User: The target is a PGG domain-containing protein from Salix viminalis: MASVAINMDENSIRGEHTESSMIDSPLHKCVRLDDIDDFKSRVQTHLAEKLVTPCGNTLLHVAVSYGSDKITSYLAETFPSQITSQNNQQDTVLHLAARRGTYSDAIKSLVESNPCLMRKTNTKGNTPLHDAVIKGSRDLAIFLASKDPEVAYYNNKQWQVSFISGC

The starting minibinder is: NLTEDERLDQLKALYILKEIFKEIYEKLKKELEEVKEEGKGEEEKKEEEEEIKEKKKSMKKRHKQILKNVFD

Folding the sequences together gives this model.
Amino acid sequence: MASVAINMDENSIRGEHTESSMIDSPLHKCVRLDDIDDFKSRVQTHLAEKLVTPCGNTLLHVAVSYGSDKITSYLAETFPSQITSQNNQQDTVLHLAARRGTYSDAIKSLVESNPCLMRKTNTKGNTPLHDAVIKGSRDLAIFLASKDPEVAYYNNKQWQVSFISGC
Amino acid sequence: NLTEDERLDQLKALYILKEIFKEIYEKLKKELEEVKEEGKGEEEKKEEEEEIKEKKKSMKKRHKQILKNVFD
């Protein structure tokens, strides 16, 4: 099936399309449903590595945002540079996992193999631990704090504002 | 200005933070106890104990400040 080649002509004009206009593509559906076999049959590796949504999300961001653990593990292994990529809000995939509340073996393996993720901050000044605590993602929050206890004391813009007011 | 759901989410976050800080504090307490029991040289032992004690004080102070921010 050459559906990707046919869609690429339409995708080449897609520079003005929104993130939502990409949701129904066959590739997005495979990612959303965690259909690793269909995903592999459709993906052209060098094109998938470069694909970035209008919001700045890589395929790895999209997979983590849906909780698609098989595709997450596959993409992390295949495109390790995407592990530290930050979208337009400067979220890494670990920020997205923290807000979703995903505490899977795929996410734990990402953290253990890439401890730098725990100290990355987004545009709000939040580490993934901040987002996990704020969203009530208890198991992931405790895991992150156990792996890097000093991150638990990092300020973000929300926590720092009260100190400024006190002055 | 917070809705009731937002207040419940804030309380949940406070509980998670208290649990995290308690676990960190207990880990540092155990590390200090282990340094006191180790057979290292007296000077090396004292230096290590001082480092742990200062880290513990700094984290406890910041823990109080963070909880204060969330409550206020």

Every structure and effect on binding here is predicted by a model, not measured. What does Y15S/V70L do to the binder?

Reply: Predicted binding is stronger, and this mutant becomes the running best. The starting design has no reliable placement on the target. Now Ser15, on binder helix 1, hydrogen-bonds to target Arg138, while Leu70, on helix 2, rests against target Phe163. A small hydroxyl group plausibly suits the arginine and a longer hydrophobic side chain the aromatic ring, but neither mutation can be credited alone.

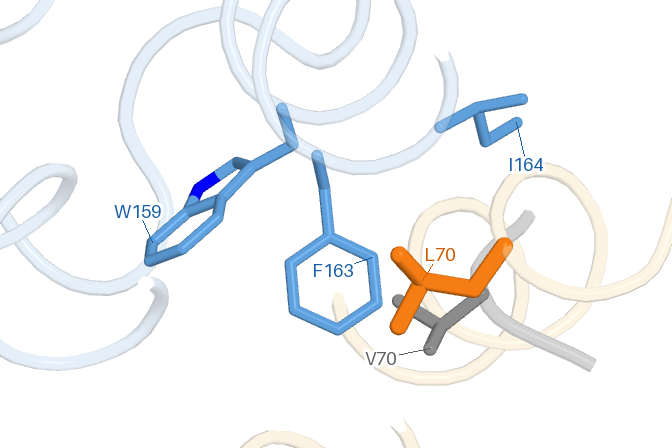
V70L is shown with the old side chain gray, the new one orange, and target Trp159, Phe163 and Ile164 blue. Here and below, any dashes link polar atoms that lie close in one sampled model; some don't hold up in repeat predictions, and the text doesn't count them.

User: What about A13M?

Reply: It is expected to reduce affinity, so Ala13 stays. That helix 1 alanine sits against target Val133 and Phe163, and with methionine the binder's placement becomes uncertain. The longer side chain may not fit among its present neighbours.

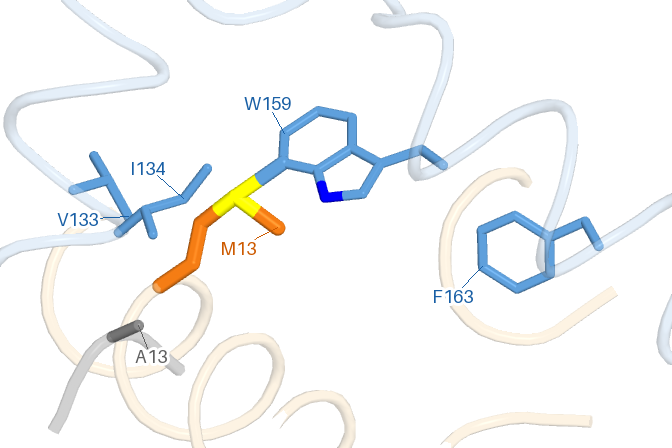
A13M is shown near target Val133, Ile134, Trp159 and Phe163.

User: How does I16N/N69L fare?

Reply: It brings a large predicted loss and is dropped. In the running best, binder Ile16 lies against target Gly136 and Arg138, and Asn69 on helix 2 meets target Gln160. The mutant has no clear docking. Polar asparagine may be a poor substitute for isoleucine's hydrophobic surface, though N69L could contribute.

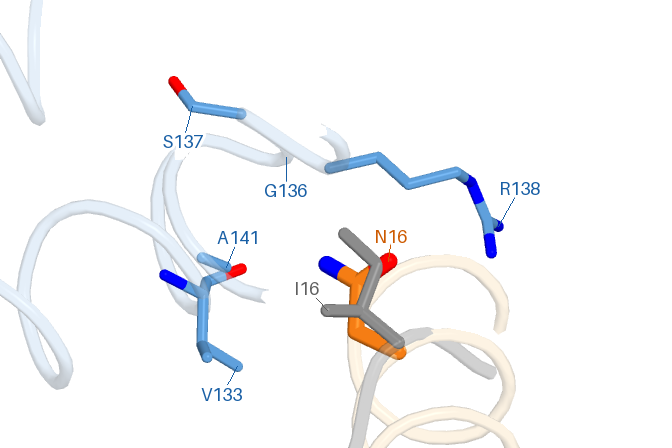
I16N is laid onto the earlier design's pose, near target Val133, Gly136 and Arg138.

User: And R62Q?

Reply: Predicted binding is about the same, so Arg62 stays. This helix 2 arginine leans on target Tyr153 and hydrogen-bonds to its backbone. Glutamine does both and also bonds to the backbone of target Tyr154. Elsewhere, binder Leu17 reaches target Phe163 and binder Lys55 reaches Tyr153. Either long polar side chain seems to serve, and extra contacts need not mean a better design.

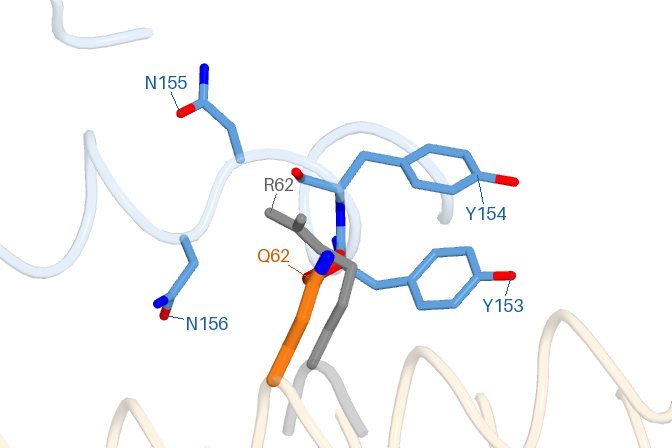
R62Q is shown beside target Tyr153 and Tyr154.

User: What happens with S15M/I24A/R62F/Q65L?

Reply: This set is expected to hurt and is not kept. The model can no longer place the binder with confidence. Methionine lacks the hydroxyl that Ser15 offers target Arg138, alanine has less reach than Ile24 toward target Pro149, and phenylalanine's side chain cannot replace Arg62's hydrogen bond to target Tyr153. Binder Gln65 only grazes target Asn156. Any of these changes could matter.

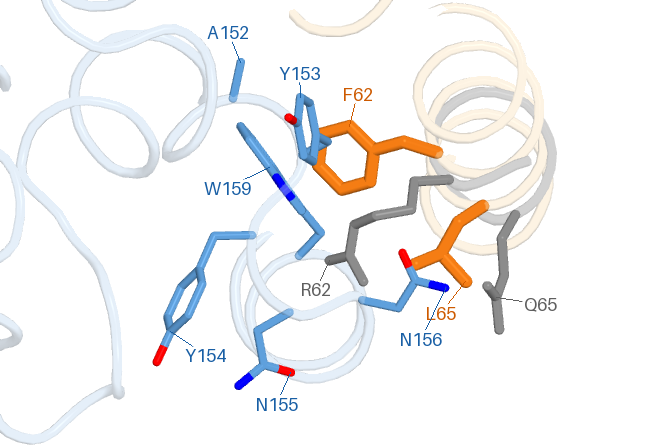
R62F/Q65L is laid onto the earlier design's pose, near target Tyr153, Asn156 and Trp159.

User: What about F21L/E23V/Q65I/N69S?

Reply: Expected affinity hardly changes, and the running best stands. Binder position 21 loses its contact with target Ala152, while position 23 goes from brushing target Ile142 to resting on Ser146. On helix 2, position 65 trades a faint contact with target Asn156 for one with Gln160, and position 69 moves from target Gln160 to Ile164. Binder Ile20 and Ile66 lose target Ile142 and Trp159, respectively, so gains and losses may cancel.

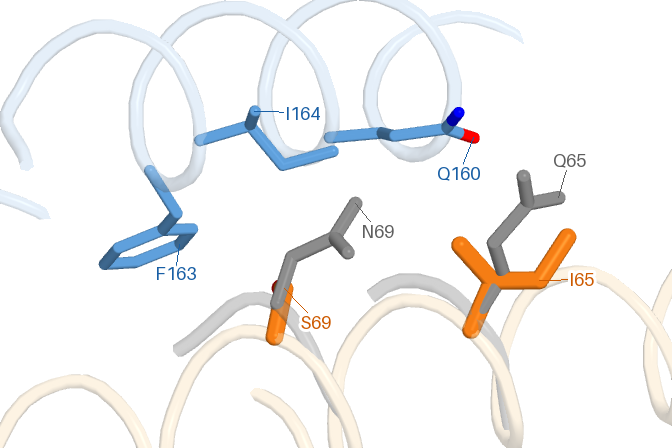
Q65I/N69S is shown near target Gln160, Phe163 and Ile164, with the old binder laid onto the new pose.

User: How does I16N/L17K/Q65N/N69Q do?

Reply: Predicted binding is far weaker, and the mutant is set aside. It has no dependable placement. Binder Leu17 normally covers target Val133 and Trp159, a hydrophobic patch where lysine's charge is probably unwelcome. Binder Gln65 and Asn69 meet polar residues, target Asn156 and Gln160. I16N again accompanies a large setback, which suggests, without proving, that Ile16's fit against target Gly136 and Arg138 matters.

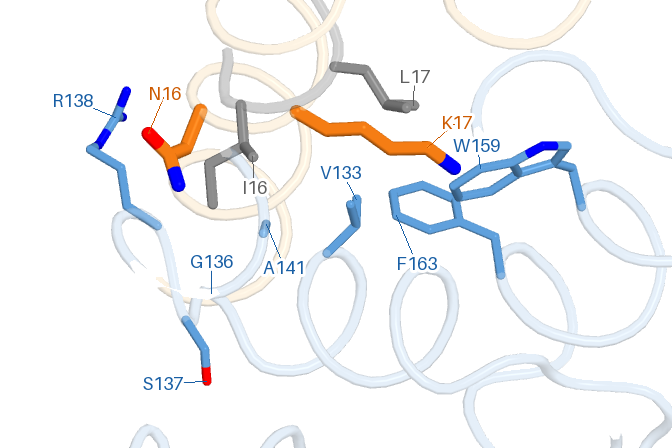
I16N/L17K is laid onto the earlier design's pose, near target Val133, Gly136, Arg138 and Trp159.

User: And Q10V/S15Q/I66L/N69Y?

Reply: That is a predicted loss, so none of it carries forward. Before the change, binder Gln10 skims target Phe163, while Ser15, Ile66 and Asn69 engage target Arg138, Trp159 and Gln160, respectively. Afterward the docking is uncertain. Glutamine may be too long to reproduce serine's hydrogen bond, but the mutations cannot be separated.

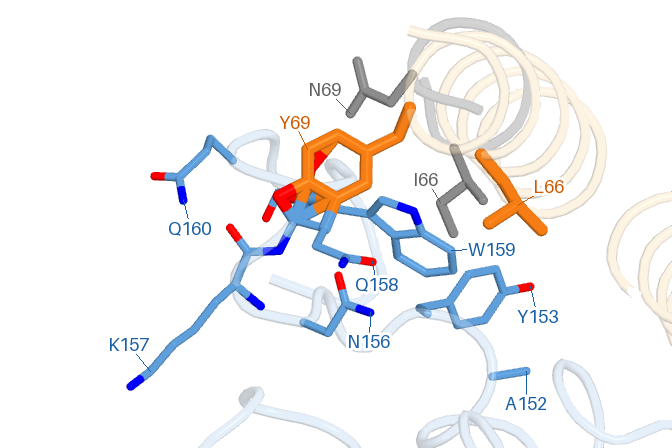
I66L/N69Y is shown near target Tyr153, Trp159 and Gln160.

User: What does A13M/L17Y/E23K/H63N do?

Reply: It is expected to enhance affinity and becomes the running best. Binder Met13 keeps target Val133 and exchanges Phe163 for Ile134 and Trp159. Binder Tyr17 covers Val133 and Trp159 as leucine does, and Lys23 settles against target Ile142, which glutamate only brushes. On helix 2, Asn63 touches and hydrogen-bonds to target Tyr153, whereas histidine has no lasting contact.

Elsewhere in the binder, Ile16 gains target Val133, Arg62 forms a salt bridge with target Glu150, and Ile66 shifts from target Trp159 to Tyr153. Fuller hydrophobic coverage and new polar bonds may both contribute. Since A13M alone is expected to hurt, its partners apparently accommodate or outweigh it.

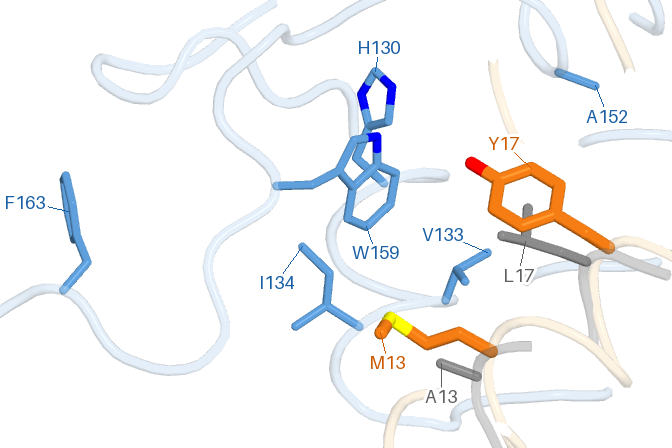
A13M/L17Y is shown near target Val133, Ile134, Trp159 and Phe163.

User: What about E19M/I20V?

Reply: This pair is expected to hurt badly and is discarded. On helix 1, Glu19 forms a salt bridge with target Arg138 and touches Ile142, while Ile20 nestles among target Ala141, Ile142 and Ala145. The mutant finds no convincing position, perhaps because it both removes the charge and shortens a well-fitted hydrophobic side chain.

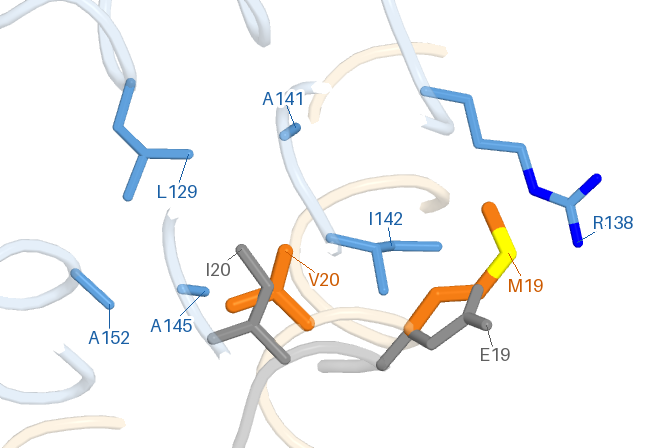
E19M/I20V is shown near target Arg138, Ala141, Ile142 and Ala145.

User: How does E19D/I24L/E33K/E48I fare?

Reply: Predicted binding is essentially level, leaving the running best in place. Binder Asp19 keeps the salt bridge to target Arg138 but loses Ile142, and binder Leu24 keeps target Pro149 but loses Tyr153. Binder positions 33 and 48 make no lasting contact either way. Among other shifts, binder Lys55 replaces Arg62 as the partner of target Glu150, and binder Asn63 loses its hydrogen bond. The shorter acid seems tolerable in this setting.

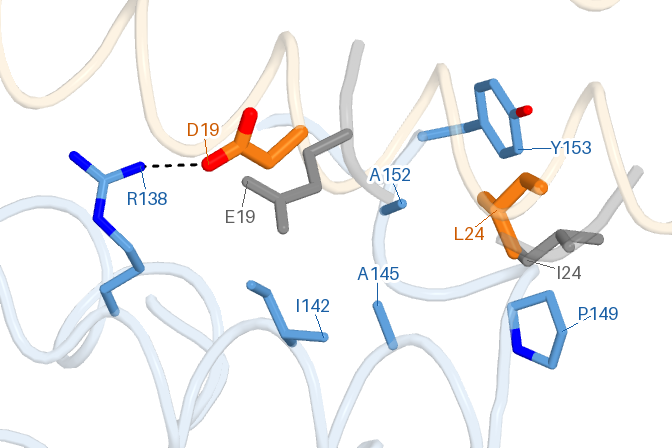
E19D/I24L is shown near target Arg138, Ile142, Pro149 and Tyr153.

User: And E19D/I24V?

Reply: Predicted binding is weaker, so the pair is not adopted. With the placement now unclear, so are the contacts of binder position 19 with target Arg138 and position 24 with target Pro149 and Tyr153. Because the previous mutant tolerates Asp19, valine's shorter reach is the likelier cause, although the mutants also differ elsewhere.

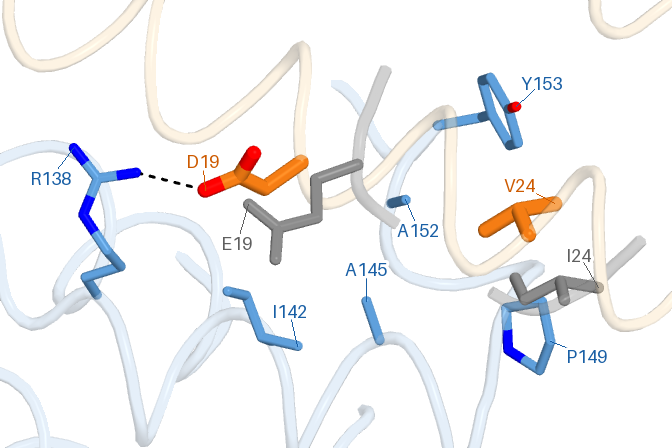
E19D/I24V is shown near target Arg138, Ile142, Pro149 and Tyr153.

User: What happens with S15D/I16Q/R62F/N69V?

Reply: A large predicted loss rules it out. No stable docking emerges. The mutations replace Ser15, which bonds to target Arg138, put a polar group where Ile16 meets target Val133, Gly136 and Arg138, and remove the charge that pairs with target Glu150. Binder Asn69 only grazes target Asn155, so its replacement may matter less.

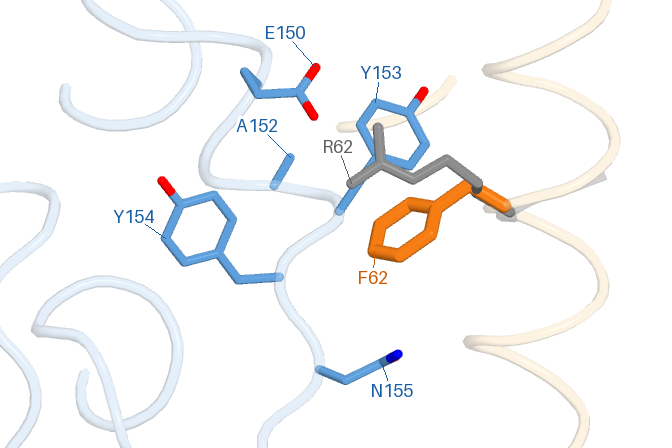
R62F is laid onto the earlier design's pose, near target Glu150 and Tyr153.

User: What does E19P do?

Reply: It is expected to reduce affinity sharply, so Glu19 stays. Proline cannot form glutamate's salt bridge with target Arg138, and it lacks the backbone hydrogen that a helix needs. Distortion of helix 1 beside target Ile142 could help explain why the binder no longer docks reliably.

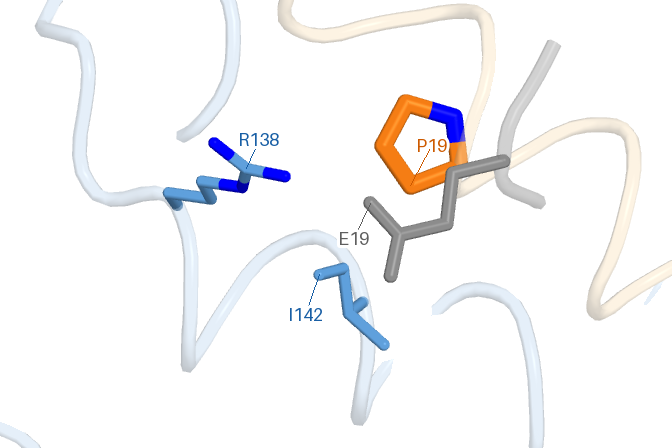
E19P is shown beside target Arg138 and Ile142.

User: What about I24L/F71L?

Reply: This is a predicted gain, and both mutations join the running best. Binder Leu24 retains target Pro149 but gives up Tyr153, as binder Met59 also loosens from Tyr153. Position 71, on helix 2, has no persistent target contact before or after. The contacts do not explain the gain, and I24L also appears in a neutral mutant.

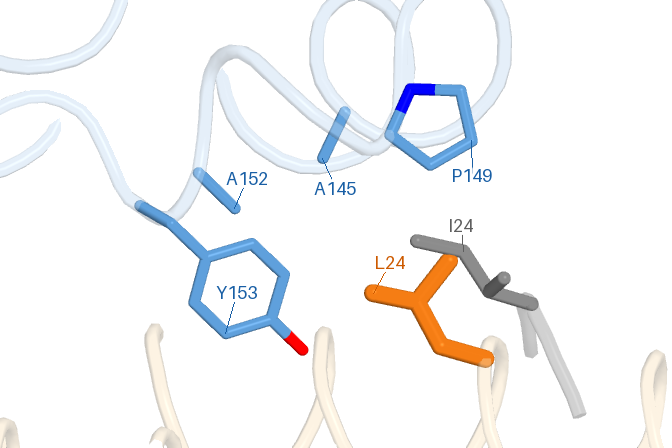
I24L is shown near target Ala145, Pro149, Ala152 and Tyr153.

User: How does Y17M/E19F/L24M/M59F do?

Reply: Predicted binding is much weaker, and the running best is unchanged. The mutant's position is unresolved. It removes the binder's aromatic ring from target Val133 and Trp159 and puts a bulky, uncharged ring where Glu19 pairs with target Arg138. Either could be costly, as could replacing Leu24 at target Pro149 or Met59 at the edge of target Tyr153.

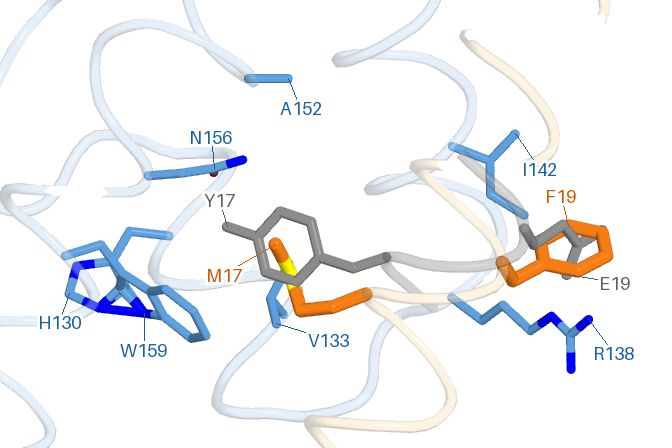
Y17M/E19F is shown near target Val133, Arg138, Ile142 and Trp159.

User: And K27M?

Reply: It is expected to help and is carried forward. On helix 1, Lys27 only skims target Pro149, whereas Met27 rests against target Ser146. Binder Lys23 also gains Ser146, while binder Phe21 loses target Tyr153. A flexible, uncharged side chain may settle more readily against this stretch of target helix.

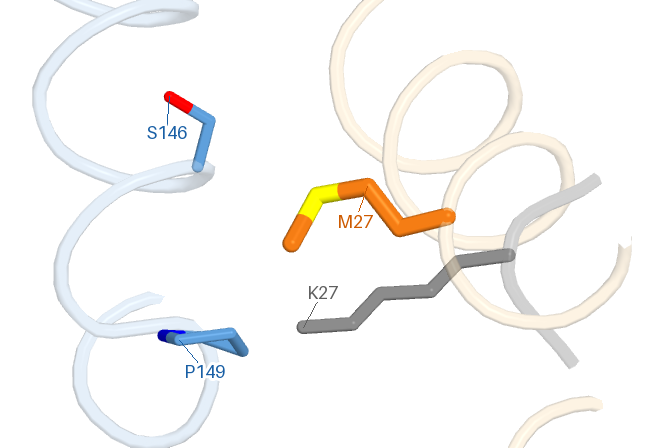
K27M is shown beside target Ser146 and Pro149.

User: Which design is best overall?

Reply: The one carrying A13M/Y15S/L17Y/E23K/I24L/K27M/H63N/V70L/F71L, which has a confidently modelled interface and far stronger predicted binding than the start.

Its sequence is: NLTEDERLDQLKMLSIYKEIFKKLYEMLKKELEEVKEEGKGEEEKKEEEEEIKEKKKSMKKRNKQILKNLLD

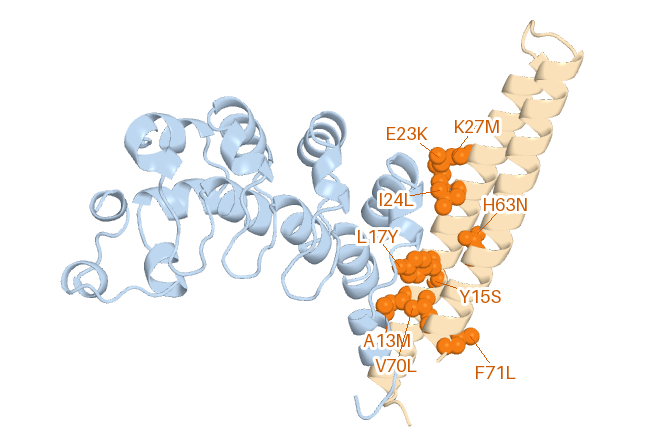
The final complex is shown with the target pale blue, the binder pale orange, and side chains that differ from the start as orange spheres.

User: What does this target want from a binder?

Reply: The predictions favor a largely hydrophobic face on binder helix 1. Met13, Ile16 and Tyr17 gather around target Val133, extending to Ile134, Gly136 and Trp159, respectively. Binder Ile20 fits among target Ala141, Ile142 and Ala145, Leu24 meets target Pro149, and the long side chains of Lys23 and Met27 reach target Ser146. Alongside, they favor a small hydrogen-bonding Ser15 for target Arg138 and an acid at binder position 19, although in the final model Glu19 rests on target Ile142 without its earlier salt bridge.

On helix 2, they favor a positive Arg62 opposite target Glu150, polar Asn63 and hydrophobic Ile66 against target Tyr153, and hydrophobic Leu70 against target Trp159.

They disfavor proline at binder position 19. Judging only from combined mutations, they also disfavor polar or charged replacements at 16 and 17 such as asparagine and lysine, smaller side chains at 20 and 24, hydrophobic ones at 19 and 62, and larger ones at 15.